Ranking minibinder variants against a Gins51 C-terminal domain-containing protein

Target, a Gins51 C-terminal domain-containing protein from Thermococcaceae: MDIEVLRRLLERELSSEELTKIEEEFYDDLESFRKALEINAERHEERGEDIHKKLYLAQLSLVRNLVREILRIRLHKIVDMAFEGVPRNLVGDEKKIYKIITAFINGEPLEIETAGEESIEVIEEEKETSPGIIEAYLLRVDIPKILDENLREYGPFKAGDLVVLPKSIGRVLIQRDAADKVLIQL

Starting design, a 65-residue minibinder: MSYQEMAKFSEEQKRRVRRFPFYFEEEDREEAREKARKEYGMSEEEIEMLEILSSLLKLLESILL

Predicted starting complex, target first:
Amino acid sequence: MDIEVLRRLLERELSSEELTKIEEEFYDDLESFRKALEINAERHEERGEDIHKKLYLAQLSLVRNLVREILRIRLHKIVDMAFEGVPRNLVGDEKKIYKIITAFINGEPLEIETAGEESIEVIEEEKETSPGIIEAYLLRVDIPKILDENLREYGPFKAGDLVVLPKSIGRVLIQRDAADKVLIQL
Amino acid sequence: MSYQEMAKFSEEQKRRVRRFPFYFEEEDREEAREKARKEYGMSEEEIEMLEILSSLLKLLESILL
């Protein structure tokens, strides 16, 4: 894995309507490559070798930009396959993403909790957050910039945005009928 | 309209939504909505569905990165 491999992959993705075949280990190899660049930059920083450190940081920036472009193109092709129903050349988490997009396109229910509907008095068990589930919120209204308890900033958001928020903020939005909770299985 | 209503659209409506570039991700949303109406002939319901899809794709893209 190096920058030239990523540049050639980007060219192949741009030149084809189909998802390019890549190794199953691609995402693992990419992570190892990024970590190696980070380690080299840290080593040169520790030695006071500022020019060498800057060169490794420039390579990291280039890798991030190339990867963003590659993944954007691949994601659009995954959407196309979800509409046509013939998945090919999916690797790693792309397989999960394909399933989520297909469910959305087919109108299959993601679990939506509606706050304020009648609760059943019989409660068998408390809900626990599963490690593989993302709790997102589909906004019904525009939301201005807000702060949480830790002064972290969120927003601004527009109506129709699907965003990940802390449960404390999400509960308030649900109670105010400003959002629908959406569970995304990874 | 919710994403759950997307299954009610015809195959032609779904293809029309699919063809629209995902301008809602990062750009002037009102300009993008106007382009969807005038250049792609989308209804308000189709535009709402596209906005939800674009937001979902942005979230899923961030997971891969």

The site combines a hydrophobic surface on the target's helices (L71, V79, F83, I97, I100, I101, F104, I105) with strand residues (I134, L138, L162) and several charged groups (R72, D80, E84, D161). The binder's fifth helix lies along much of this surface, while its first four helices add further contacts. All structures and effects described here come from computational prediction, and none is measured.

Each variant is built on the current lead, initially the starting design, and compared with it. Residues below belong to the binder unless identified as the target's.

1. How would M6W+L57W change the predicted interaction with the target? Result: It likely wouldn't change it, and the starting design remains the current lead. In helix 1, M6 lies against target F83, F104 and I105, of which tryptophan keeps only F83. In helix 5, W57 stays on target V79 but trades target I101 for L75 and H76. The pose shifts, with K58 gaining a salt bridge to target D161 and K14 leaving target F83. The binder seems to accommodate the two large rings by moving, with gains and losses roughly cancelling.

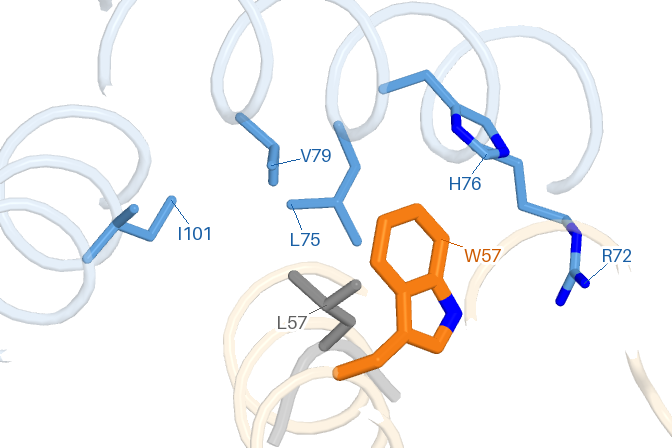
L57W is shown near target L75, H76, V79 and I101, with the old side chain gray, the new one orange and target residues blue. Dashes in these pictures mark polar contacts in a single prediction; some don't hold up in repeat predictions, and the text doesn't count them.

2. Is K14V+L65G predicted to improve on the current lead? Result: No, it is a large step backward. In the lead, K14 in helix 2 rests on target F83, and the terminal L65 covers target L71. The variant cannot be placed reliably, so its contacts are unknown. Valine lacks lysine's reach and glycine has no side chain, so either substitution could uncover a hydrophobic patch.

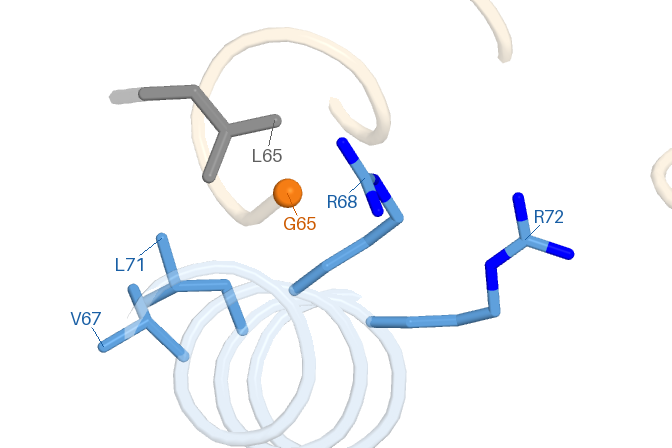
L65G is shown near target V67, R68, L71 and R72, with the variant laid onto the earlier design's pose.

3. Is Y3M+S55Y expected to be favourable for binding? Result: No, it is predicted to be unfavourable. Y3 in helix 1 sits against target F104, L110 and I112 and hydrogen bonds to the backbone of target L110, whereas methionine only grazes target G107. S55 in helix 5 contacts target D161 and L162, hydrogen bonding to the latter's backbone, while tyrosine retains only the contact with target D161. A ring probably suits the first site and a small polar group the second, though the two losses cannot be weighed separately.

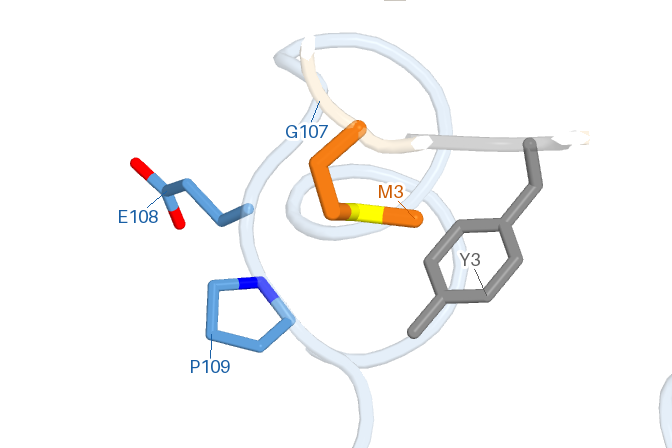
Y3M is shown near target G107, E108 and P109, with the old binder laid onto the new pose.

4. How would Y3F+M49Q alter the modelled interaction? Result: It would stay about the same, and neither substitution is kept. Phenylalanine gives up the backbone hydrogen bond but still meets target F104, L110 and I112, and adds target L138. This suggests that the ring matters more than the hydroxyl here. Position 49 in helix 5 only brushes target F104 as either methionine or glutamine, which may be why a polar residue is tolerated.

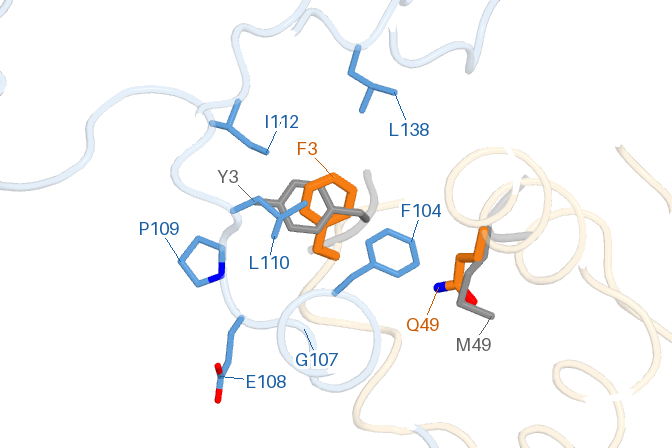
Y3F+M49Q is shown with target F104, L110, I112 and L138.

5. Is L56W+L65Y a predicted improvement on the current lead? Result: No, it ranks far lower. L56 in helix 5 nestles among target I100, F104 and L162, and L65 lies on target L71. With the aromatic replacements, no trustworthy arrangement of the complex emerges. Tryptophan may be too large for the space at position 56, but the terminal tyrosine could also contribute.

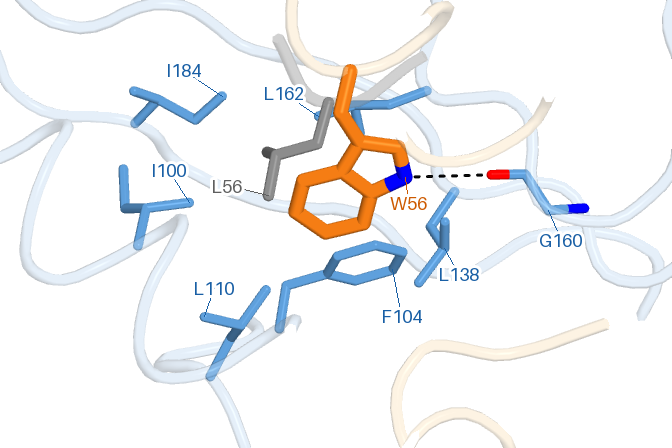
L56W is shown among target I100, F104, L110 and L162.

6. Is E11K+E25M a favourable change for predicted binding? Result: Yes, strongly favourable, and this variant becomes the current lead. Position 11 in helix 2 has no lasting target contact before or after. In helix 3, E25 forms a salt bridge with target R72, which methionine merely skims. Elsewhere, K14 gains packing and a backbone hydrogen bond with target I105, and F22 meets target R72, although Y3 loses target I112. The substituted residues' own contacts do not explain the gain, which may come indirectly from how the helices settle.

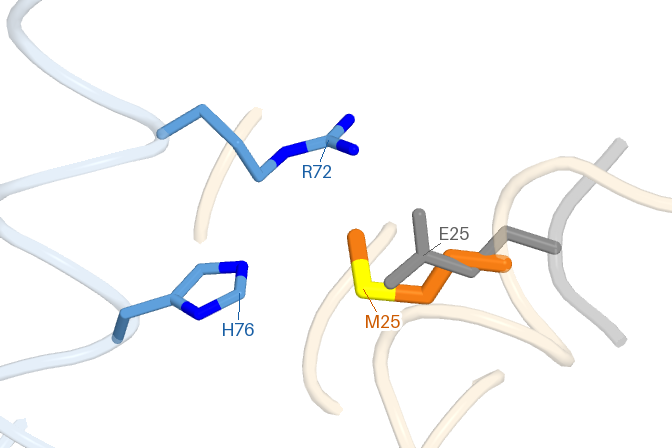
E25M is shown beside target R72 and H76.

7. What would L56F+E61K do to the predicted interaction? Result: It would weaken it greatly. In the current lead, L56 is surrounded by target I100, F104, L110 and L162, while E61, also in helix 5, pairs with target R72 and touches target L75. The variant has no dependable placement. Lysine would put a positive charge beside an arginine, and phenylalanine may crowd a space that fits leucine, so either could be responsible.

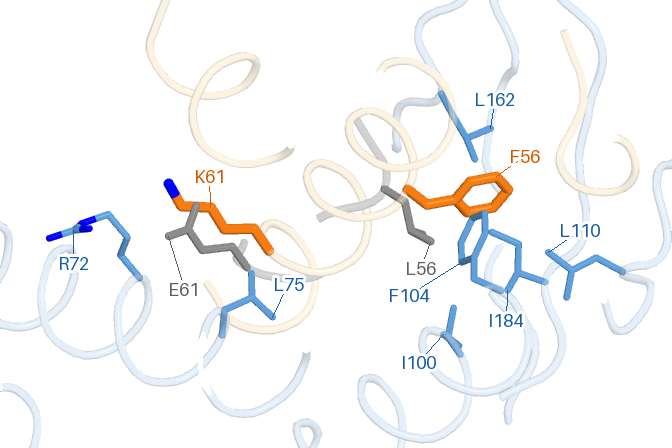
L56F+E61K is shown with target R72, L75, I100, F104 and L162.

8. Is M6I+L59V predicted to outperform the current lead? Result: No, it falls far behind. Isoleucine at position 6 keeps methionine's partners, target F104 and I105. In helix 5, valine at position 59 keeps target V164 and adds target V163. Other contacts rearrange: I52 leaves target L138 and L53 leaves target F83, while I63 gains target I134. These exchanges do not clearly explain so large a drop. Both new side chains branch close to the backbone and have less reach, which might alter how the helices sit.

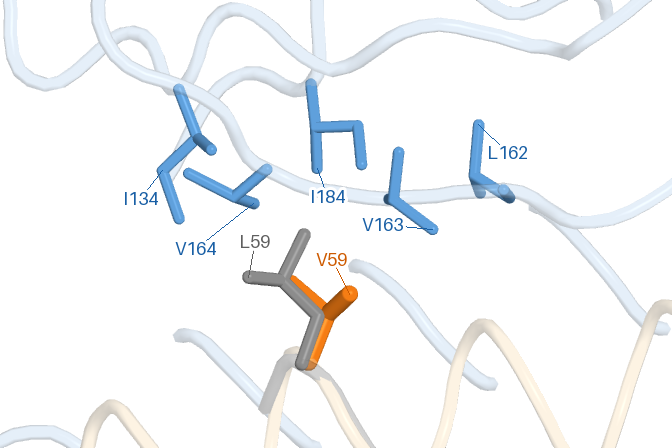
L59V is shown near target I134, L162, V163, V164 and I184.

9. Is R15Y+I52T expected to favour binding? Result: It is predicted to be neutral, so the current lead stands. R15 in helix 2 only grazes target E84, and tyrosine finds no steady partner. I52 in helix 5 contacts target F104 and L138. Threonine keeps the former, loses the latter and hydrogen bonds to the backbone of target G160, perhaps offsetting the lost hydrophobic contact. Helix 1 also changes partners without an evident net effect.

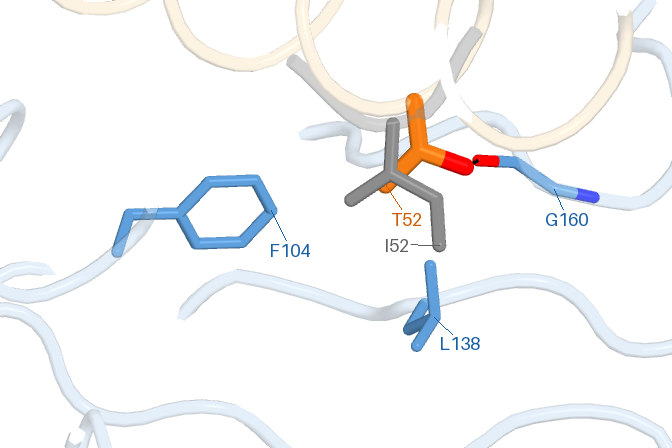
I52T is shown with target F104, L138 and G160.

10. How would M25S+L65V change the computed interaction? Result: It would weaken it. Serine loses methionine's faint contact with target R72, while valine, like leucine, rests on target L71. Nearby, F22 leaves target R72 and L75, and E26 loses its salt bridge to target R72, although F24 moves against that arginine. Methionine may help organise this region despite touching so little of the target, but the shorter terminal residue could share the cost.

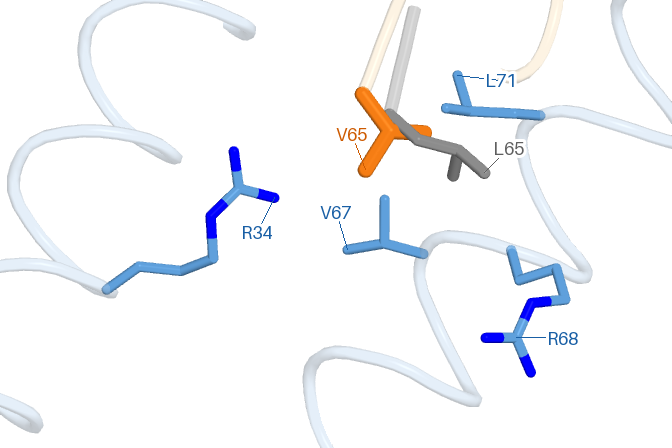
L65V is shown near target R34, V67, R68 and L71.

11. Is L59I+S62E predicted to improve on the current lead? Result: Yes, it is an improvement and becomes the current lead. Where L59 contacts only target V164, isoleucine engages target I134, L162, V164 and I184. I63 also gains target I134, though F22 loses several contacts. S62 in helix 5 has no steady partner, and glutamate just reaches target R68, possibly adding some charge attraction. Valine and isoleucine branch alike, so the contrast with variant 8 may reflect isoleucine's extra carbon, although neither substitution is tested alone.

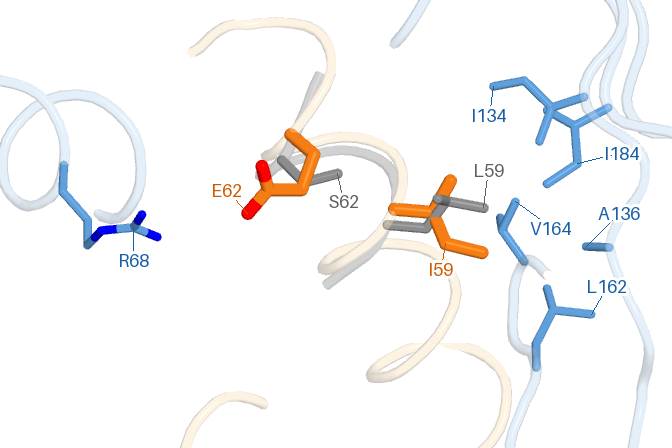
L59I+S62E is shown with target R68, I134, L162, V164 and I184.

12. Is K14I+R29S favourable for modelled binding? Result: No, it is strongly unfavourable. K14 spans target F83 and I105 and hydrogen bonds to the latter's backbone, but isoleucine keeps only target F83. R29 in helix 4 lies along target K158 and forms a salt bridge with target D161, whereas serine offers just a hydrogen bond to target K158. Both positions plausibly benefit from a long side chain whose stem packs while its charged tip reaches a polar partner.

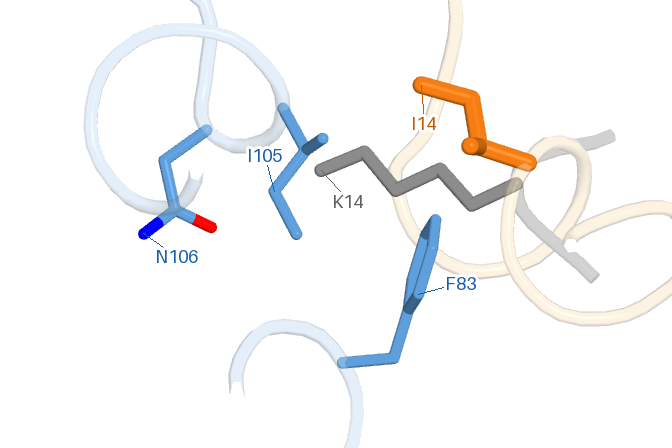
K14I is shown beside target F83, I105 and N106.

13. How would Y3F+M6F affect the predicted interaction? Result: It would weaken it sharply. Y3 now hydrogen bonds to the backbone of target E108. Phenylalanine loses that partner, keeps target F104 and L110, and adds target V182. F6 retains target F104 and I105 and adds target F83, but K14 loses its packing against target I105 and L53 leaves target F83. Since variant 4 tolerates Y3F, the new ring at position 6 may be displacing its neighbours. This is uncertain, because the lead has changed and variant 1 accepts the larger tryptophan in a shifted pose.

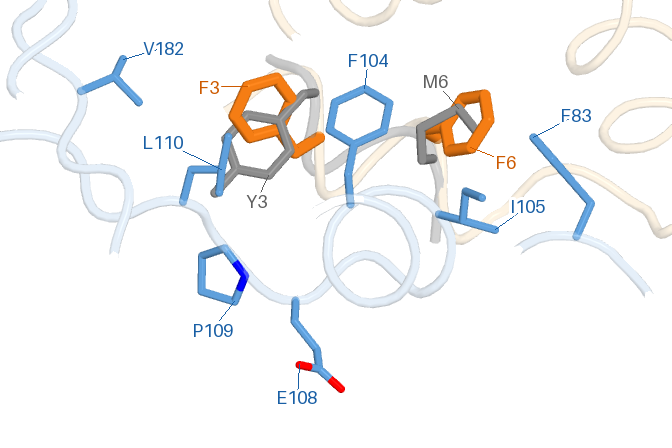
Y3F+M6F is shown with target F83, F104, I105, E108, L110 and V182.

14. Is A7S+L60N a predicted advance on the current lead? Result: No, it is a major step backward. Position 7 in helix 1 makes only glancing contacts around target N106 and G107, as either alanine or serine. L60 in helix 5 fits against target I97, I100 and I101, while asparagine keeps only target I97, and L56 also loses target I100 and L110. The likelier cause is the polar amide, which these hydrocarbon side chains cannot repay with hydrogen bonds when it sheds water.

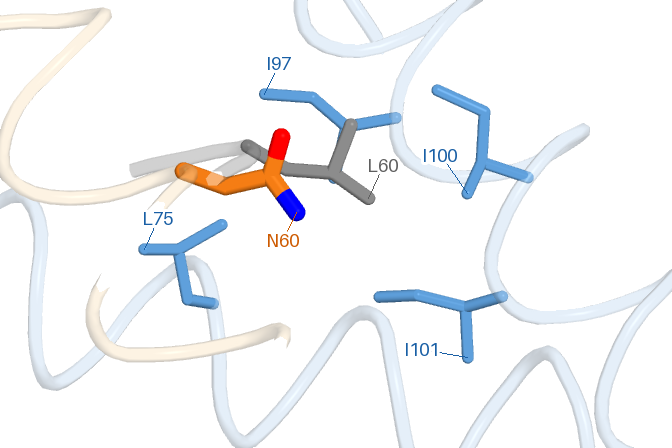
L60N is shown among target L75, I97, I100 and I101.

15. Is E51K+L53Y expected to be a favourable change for binding? Result: No, it is predicted to be very unfavourable. Both positions are in helix 5. E51 skims target A159 and G160, and lysine hydrogen bonds to the backbone of target A159. L53 bridges target F83 and F104, but tyrosine holds only the latter. K14's hydrogen bond moves from target I105 to F104, and R29 stops packing against target K158. The ring may fit poorly, or the added positive charge may be unwelcome near that target lysine.

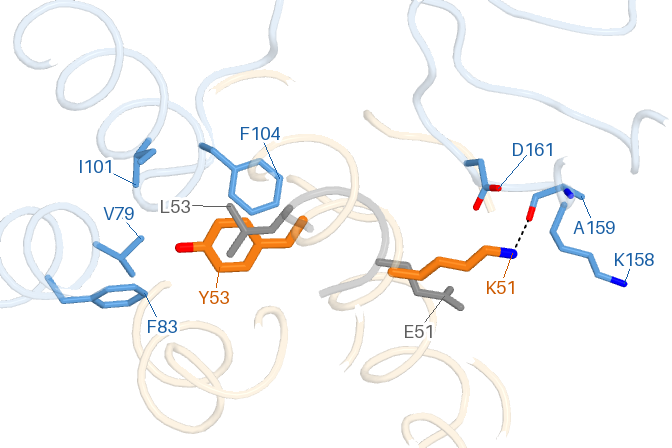
E51K+L53Y is shown with target F83, F104, K158, A159 and D161.

The best design overall is variant 11, which carries E11K+E25M+L59I+S62E. It ranks far above the starting design, and its interface is predicted with confidence.

Its sequence: MSYQEMAKFSKEQKRRVRRFPFYFMEEDREEAREKARKEYGMSEEEIEMLEILSSLLKILEEILL

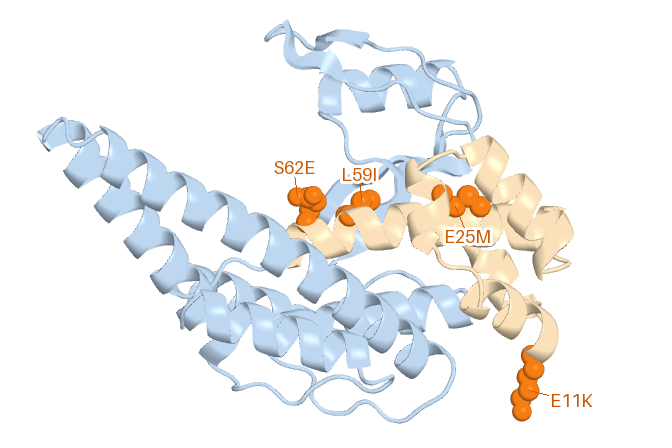
The whole final complex is shown with the target pale blue, the binder pale orange and the side chains that differ from the start as orange spheres.

Against this target, the predictions favour a helix with an aliphatic face: L53 and L56 around target F104, L57 and L60 around target I101, L64 and L65 at target L71, and I59 against target I134, L162, V164 and I184. Around that face they favour an aromatic ring at position 3, a small hydrogen-bonding residue at 55, and long charged side chains, with K14 reaching the backbone of target I105, R29 pairing with target D161 and E61 with target R68 and R72. Methionine suits position 6, and K11 with M25 is favoured despite little direct contact. Positions 15, 49 and 52 appear more forgiving.

The predictions argue against aromatic residues at 53 or 56, a polar residue at 60, charge reversal at 61, and shorter side chains at 14, 29, 59 or 65. Because every variant changes two positions, each warning rests on a paired change and does not isolate a single residue.